# Antibody variants against a bacterial FERM domain-containing protein

An arginine on a helix of the target, a bacterial FERM domain-containing protein, lay where both chains of an antibody Fv could reach it. More arginines flanked it, and a nearby loop carried two glutamates. None of these antibodies was made or assayed, so all structures and binding effects are predictions.

Target sequence: MTRTESLRVQRYLREKFGNEEFLVKERRPSDGTAEVLLGDEFMGVVYRDEDEGEISFAFHMTILDMDLPEMS

Starting design: VH: EVQLVQSGAEVKKPGSSVKVSCKASGGSFSTSVSSWVRQAPGQGLEWMGAILLSRGTTNYAQKFQGRVTITADESTSTAYMELSSLRSEDTAVYYCARYYFIKYPSSYWGQGTLVTVSS VL: NFMLTQPHSVSESPGKTVTISCTRSSGSILDGVVQWYQQRPGSAPTTVIYEDEMRPSGVPDRFSGSIDSSSNSASLTISGLKTEDEADYYCQSADYNYTDSVFGGGTKLTVL

The predicted pose of the binder on its target:
Amino acid sequence: MTRTESLRVQRYLREKFGNEEFLVKERRPSDGTAEVLLGDEFMGVVYRDEDEGEISFAFHMTILDMDLPEMS
Amino acid sequence: EVQLVQSGAEVKKPGSSVKVSCKASGGSFSTSVSSWVRQAPGQGLEWMGAILLSRGTTNYAQKFQGRVTITADESTSTAYMELSSLRSEDTAVYYCARYYFIKYPSSYWGQGTLVTVSS
Amino acid sequence: NFMLTQPHSVSESPGKTVTISCTRSSGSILDGVVQWYQQRPGSAPTTVIYEDEMRPSGVPDRFSGSIDSSSNSASLTISGLKTEDEADYYCQSADYNYTDSVFGGGTKLTVL
Repeated sequence: MTRTESLRVQRYLREKFGNEEFLVKERRPSDGTAEVLLGDEFMGVVYRDEDEGEISFAFHMTILDMDLPEMS
Repeated sequence: EVQLVQSGAEVKKPGSSVKVSCKASGGSFSTSVSSWVRQAPGQGLEWMGAILLSRGTTNYAQKFQGRVTITADESTSTAYMELSSLRSEDTAVYYCARYYFIKYPSSYWGQGTLVTVSS
Repeated sequence: NFMLTQPHSVSESPGKTVTISCTRSSGSILDGVVQWYQQRPGSAPTTVIYEDEMRPSGVPDRFSGSIDSSSNSASLTISGLKTEDEADYYCQSADYNYTDSVFGGGTKLTVL
């Protein structure tokens, strides 16, 4: 993920979800990924994918079982 | 479209305070940052501080910490900057700027407010 | 903290291209997002580039922004120079929430 790609994904997420607290920060040293945060909370990872000559950005959010609400 | 209109020029004595207002029309109040920048005569732009309007949290440049207070009023879409303990070197044009995170992405600038500090 | 260093002045002829640099003194230029502002004499600044390379609506595409991490700098490039481009230009590096920032010292562009 380049910085420019990270800023473009950040703008997209902010607009798509109506929330300016989305941050997309490319990792350094670069490993091709960027971290997605909502405020101070880590939400997941975005990576650039090239398949069939097409470029896309996949957002992977891991939801831990312990963070799920309890159902009585 | 976004417009920022600031309060008029002021002449102040050393040791007093000034409060400059900046009213925005257009854009969303809660998804923006209001910041304040000053420019002394013949000098460059100097960042003073900002308020993140969604949370009401403020951050100030170290040089102004303790003398500057930035506030906002959502009902009027107006931001305020108050600078206390004025000195002659505080003579400057004070600009407000507003950055919009979602709609109308960019920084928009007010027309500036000249504050003159003289004895 | 850090400083942003710009050349004090640059000049070039109409129709030519000029590049104004903005070099960060410590830490990485990638630690913030860069804006560029144009200020004509007696006027408030206006934004010509935000978020490193984006142009606000109404800003012509002959204005472009770029980042060079190897030289730890940002650049504003103006092609097809016009006499109306004669102004002071400031870079600003802000954090991703725009709640903390630093301005460069400014560059006077003269179009001869």

Numbering is sequential along each chain. The arginine was target R11, and the glutamates were E20 and E21. Each design was built from and compared with the best so far, called the working design.

## VH L52Y

Tyrosine replaced VH L52, a CDR-H2 residue with no steady target contact. The design ranked about level with the start and was set aside. Y52 lay against target E20 and hydrogen-bonded to it, so an added contact need not improve a design.

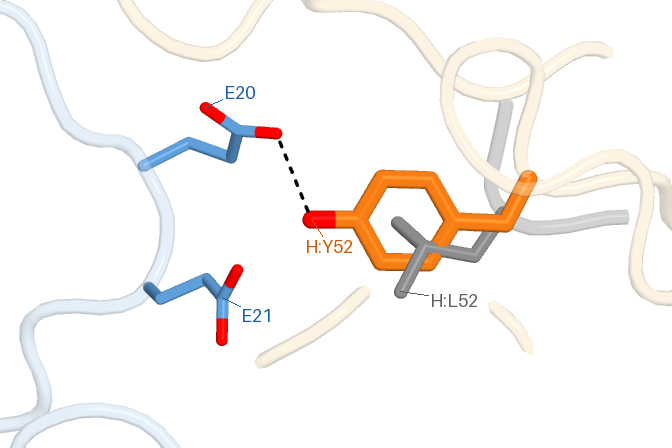
VH L52Y near target E20 and E21, with the old side chain gray, the new one orange and target residues blue. Each close-up shows one of several predicted models, with close polar atoms joined by dashes; the text counts only contacts that most of the models share.

## VH Y99H

In CDR-H3, VH Y99 hydrogen-bonded to target R11. Changing it to histidine left predicted binding about the same, and tyrosine stayed. H99 made no steady contact, suggesting that this bond was dispensable with a small polar ring in place.

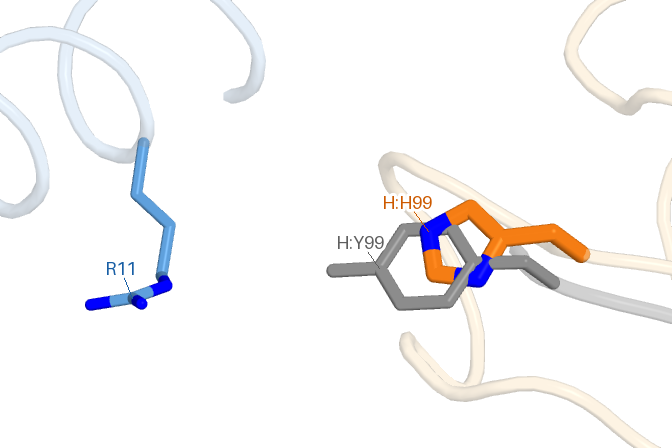
VH Y99H beside target R11.

## VH S54E

VH S54 in CDR-H2, hydrogen-bonded to target E20, became glutamate. By the model, this design was far less likely to bind. No reliable pose emerged, but repulsion between the new carboxylate and E20 is a plausible cause.

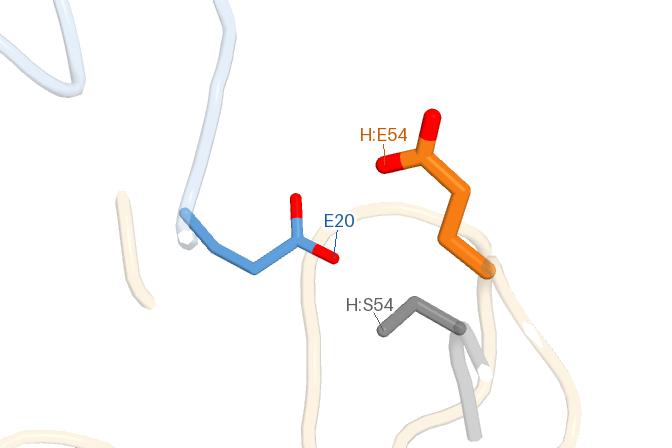
VH S54E beside target E20.

## VH Y99F

Phenylalanine removed the hydroxyl from VH Y99, the hydrogen-bond partner of target R11. The result scored below the working design and could not be placed confidently on the target. Since histidine was tolerated, this position may prefer a ring with some polarity.

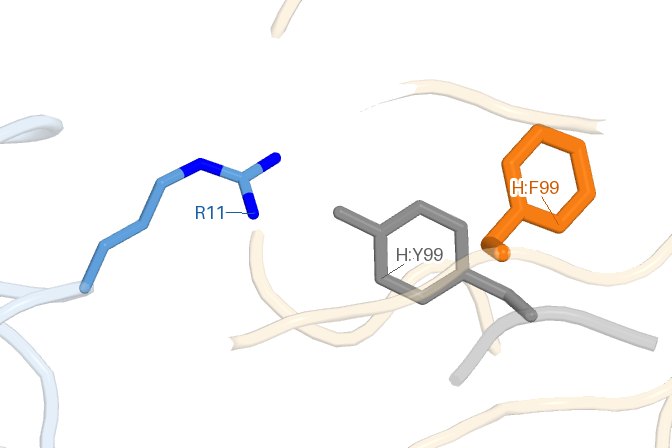
VH Y99F beside target R11.

## VL E53T

VL E53 in CDR-L2 touched and hydrogen-bonded to target T4. Threonine there made little difference to the ranking and was not adopted. T53 had no consistent contact, so the glutamate's interactions probably contributed little.

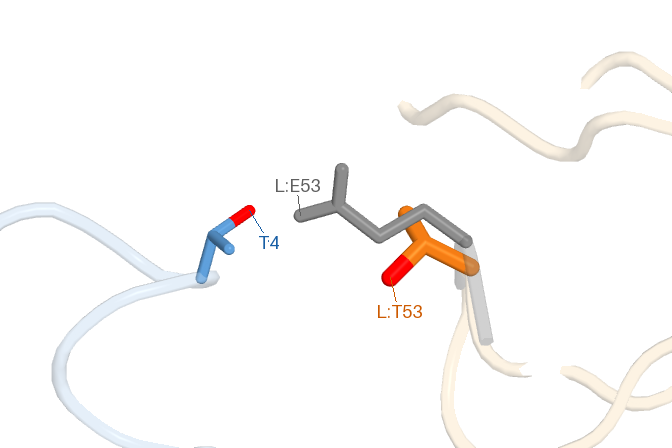
VL E53T beside target T4.

## VH S54T

Threonine added a methyl group to VH S54, which hydrogen-bonded to target E20. The design scored about level, and serine remained. T54 kept the bond and rested against E20, consistent with either small hydroxyl side chain suiting this spot.

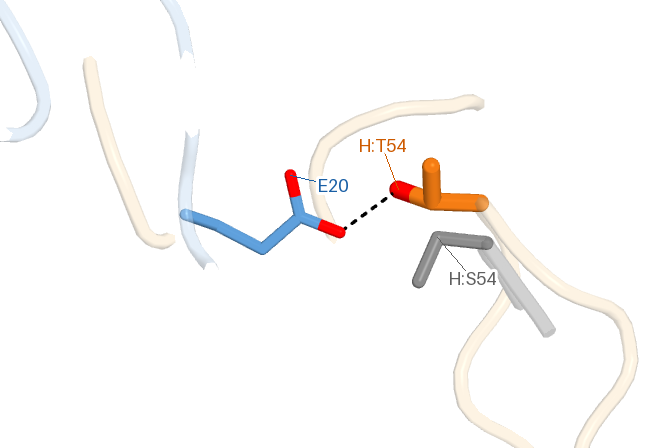
VH S54T beside target E20.

## VH T31S

VH T31 in CDR-H1, which only grazed target E20, was trimmed to serine. Predicted binding hardly moved, leaving the start as the working design. Serine also just brushed E20, perhaps because both side chains were too short to engage it.

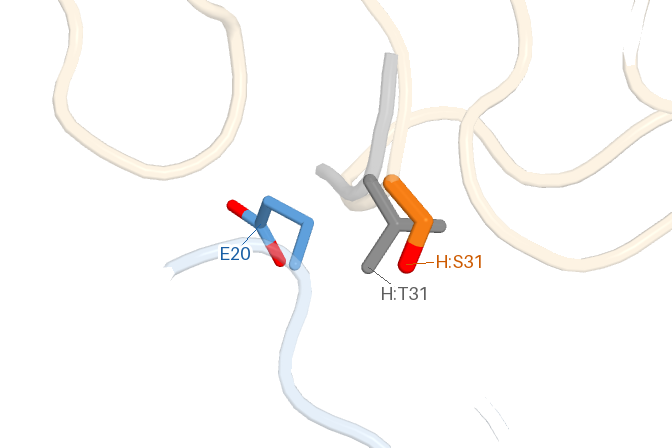
VH T31S near target E20.

## VH T31N/VL E53T

Asparagine replaced VH T31, at the fringe of target E20, while threonine replaced VL E53, the partner of target T4. The pair ranked higher and became the working design.

N31 hydrogen-bonded to E20, T53 skimmed T4, and VH F101 lost its packing against target R14. Because E53T alone had been neutral, asparagine's longer reach is the likelier explanation, although the changes may have cooperated.

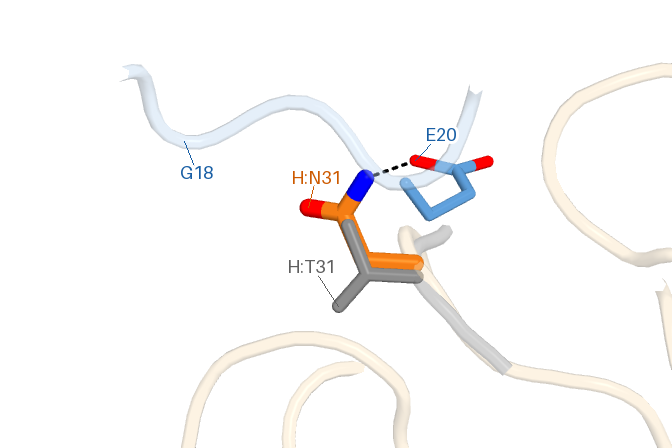
VH T31N with target G18 and E20.

## VH R55L/VL E51N

Two charged residues became neutral: VH R55 in CDR-H2, salt-bridged to target E21, and VL E51 in CDR-L2, salt-bridged to target R11. The design scored far below the working design and gave no dependable pose. Lost charge pairing probably hurt, but this design could not apportion the blame.

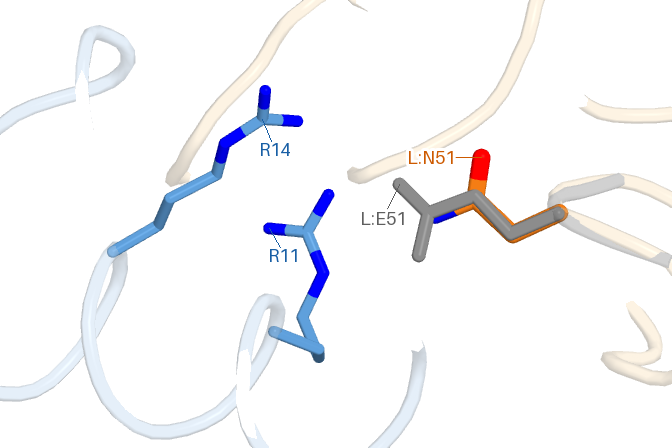
VL E51N with target R11 and R14, the variant laid onto the earlier design's pose.

## VL L30Y

VL L30 in CDR-L1 nestled against target R3 and R28, with a backbone hydrogen bond to R3. Tyrosine here was predicted to weaken binding. It kept the backbone bond and the R28 contact but stopped packing against R3, while VH I102 lost its packing with target R14. A flat ring may fit these arginines less well than branched leucine.

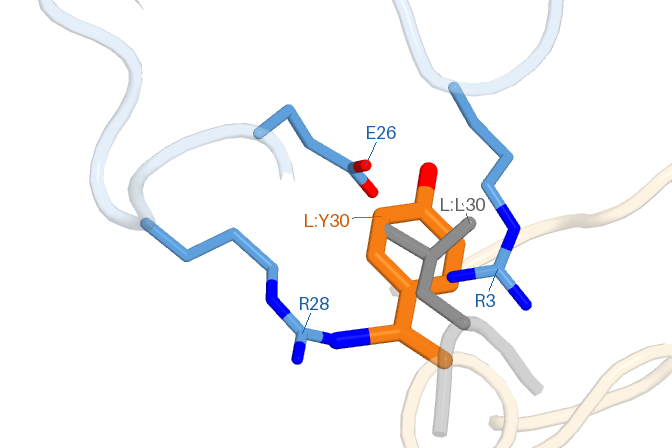
VL L30Y with target R3, E26 and R28.

## VL L30A

The same leucine, lying against target R3 and R28, was cut back to alanine. This design ranked far lower. A30 retained only the backbone bond to R3, although VH I102 gained contact with target E15. Alanine was probably too short to cover the arginines' hydrocarbon stems.

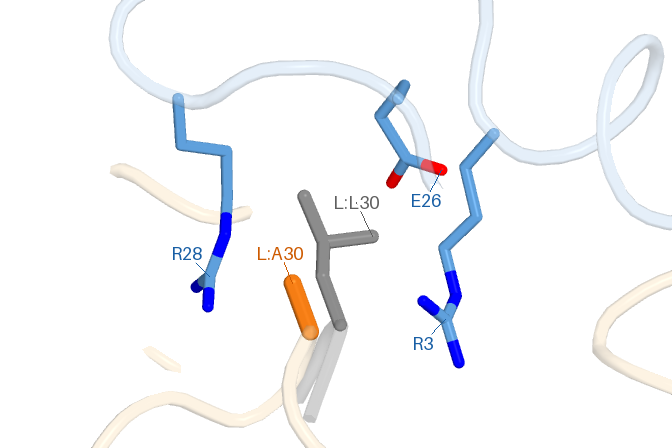
VL L30A with target R3, E26 and R28.

## VH N31H/VL G32Q

Histidine replaced VH N31, hydrogen-bonded to target E20, and glutamine replaced VL G32 in CDR-L1, whose backbone bonded to target R3. The model judged the pair less likely to bind. Both bonds survived, so the contacts do not explain the decline.

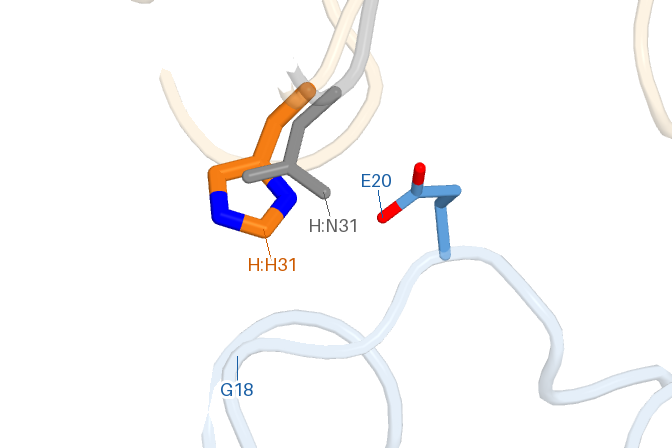
VH N31H with target G18 and E20.

## VH Y99W

Tryptophan took the place of VH Y99 and its hydrogen bond to target R11. Predicted binding weakened greatly. W99 scarcely met R11, and VL D52 lost its packing against target L7, though VH I102 gained contact with target E15. The bulky double ring may have shifted neighboring loops.

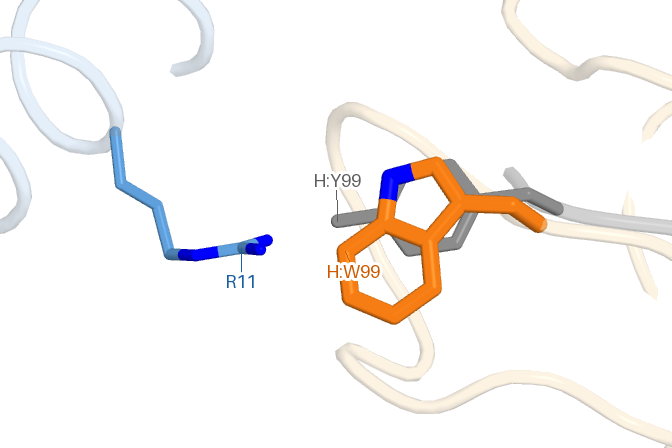
VH Y99W beside target R11.

## VL D52E

VL D52 in CDR-L2, which salt-bridged to target R3 and touched L7, was lengthened to glutamate. The change scored above the working design and was carried forward.

E52 preserved both interactions and also packed against R3, while VL Y96 gave up its own packing there. The extra methylene plausibly let the same charge meet the arginine more comfortably.

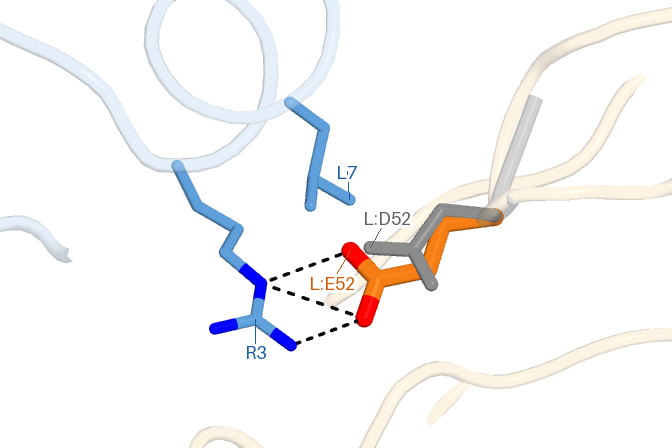
VL D52E with target R3 and L7.

## VH I102M

VH I102 in CDR-H3 sat against target R14, G18, N19 and E20, its backbone bonded to R11. Methionine in its place ranked lower. Yet M102 kept all those contacts and added target E15, and VH Y100 gained a backbone bond to R11. The contacts do not account for the result, though ordering a more flexible side chain may carry a cost.

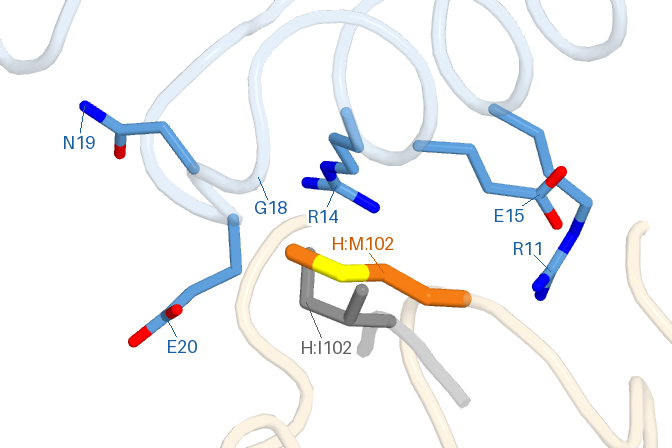
VH I102M with target R11, R14, E15, G18, N19 and E20.

## VL E51N

This time VL E51, the salt-bridge partner of target R11, became asparagine alone. The design was far less likely to bind, by the model, and had no trustworthy pose. This change thus sufficed for a large drop, probably because a shorter, neutral amide could not replace the carboxylate. The effect of VH R55L alone remained unknown.

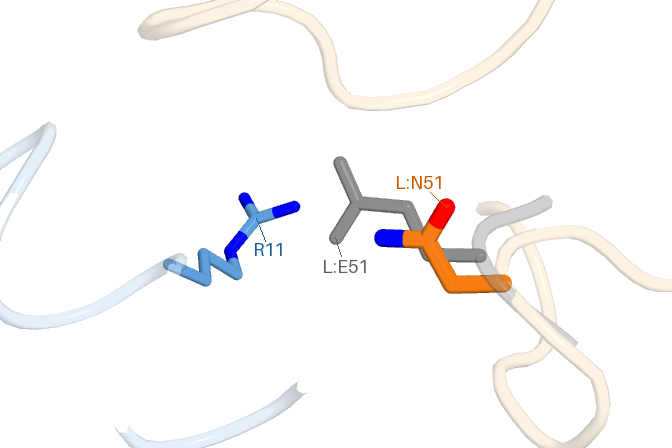
VL E51N beside target R11.

## VH L52R

Arginine replaced VH L52, which in the working design lightly brushed target E20. The change was predicted to strengthen binding and was kept.

R52 formed salt bridges with both E20 and E21. Elsewhere, VH Y99 gained a hydrogen bond to target R14, VH Y100 a backbone bond to R11, and VL T53 packing against T4, while VH P105 lost its packing against R11. Tyrosine had reached E20 without benefit in the starting design, which suggests that positive charge mattered here.

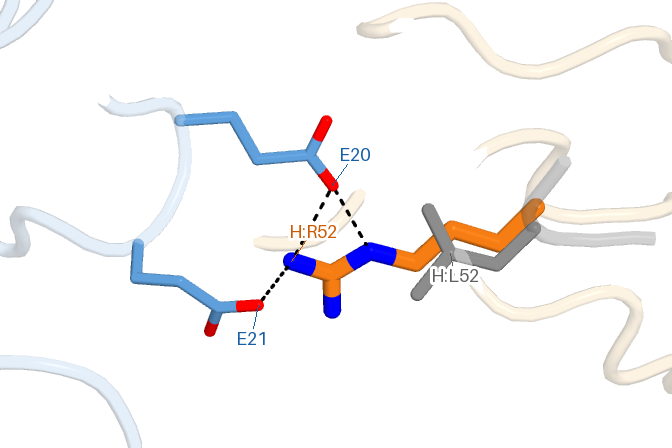
VH L52R with target E20 and E21.

## VH R52H/F101Y

Histidine replaced VH R52, which bridged target E20 and E21. Tyrosine replaced VH F101 in CDR-H3, which lay against target R14 and E20 with a backbone bond to R11. Together they scored below the working design.

H52 touched E20 but formed neither salt bridge. Y101 kept its contacts except with R14, VH Y99 also lost its bond to R14, and VH P105 regained its packing against R11. Either weaker charge pairing or a looser hold on R14 could explain the drop.

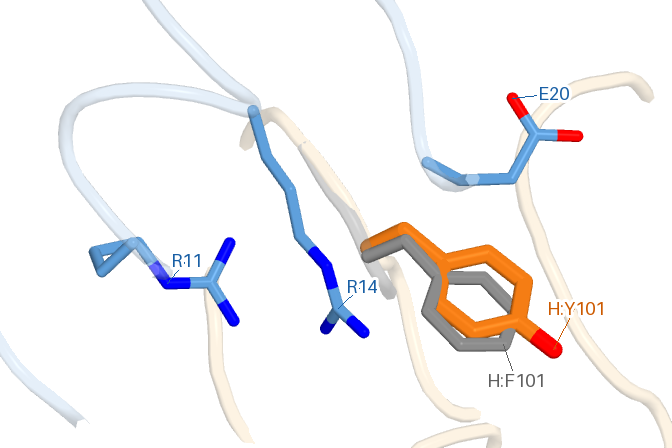
VH F101Y with target R11, R14 and E20.

## The final design

The best design carried VH T31N/L52R and VL D52E/E53T. It ranked far higher than the start, and its interface was predicted with moderate confidence.

Final sequence: VH: EVQLVQSGAEVKKPGSSVKVSCKASGGSFSNSVSSWVRQAPGQGLEWMGAIRLSRGTTNYAQKFQGRVTITADESTSTAYMELSSLRSEDTAVYYCARYYFIKYPSSYWGQGTLVTVSS VL: NFMLTQPHSVSESPGKTVTISCTRSSGSILDGVVQWYQQRPGSAPTTVIYEETMRPSGVPDRFSGSIDSSSNSASLTISGLKTEDEADYYCQSADYNYTDSVFGGGTKLTVL

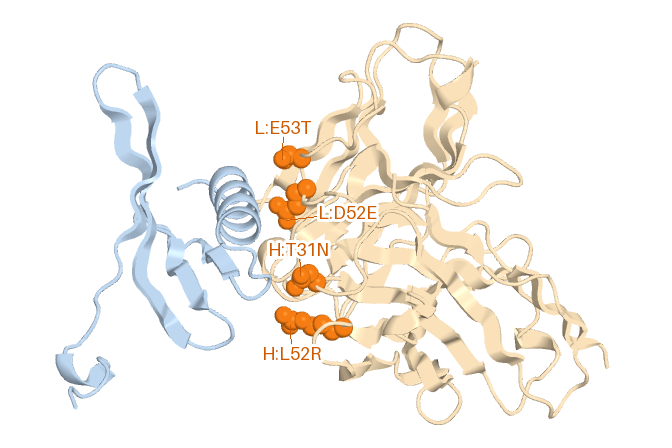
The final complex, with the target pale blue, the binder pale orange and side chains that differ from the start as orange spheres.

## What this target wants from a binder

At the target's acidic E20 and E21, the predictions favor positive charge and hydrogen-bond donors: arginine at VH 52, asparagine at VH 31, and serine or threonine at VH 54. VH R55 supplied another salt bridge but was never changed alone.

For the target's arginines, they favor glutamate at VL 51 facing R11 and at VL 52 facing R3. Branched hydrophobic side chains complete the fit, with VL L30 against R3 and R28, and VH I102 against R14 and the following loop. VH 99 appears to need a modest polar ring, while VL 53 accepts glutamate or threonine.

The predictions argue against glutamate at VH 54, asparagine at VL 51, phenylalanine or tryptophan at VH 99, alanine or tyrosine at VL 30, and methionine at VH 102.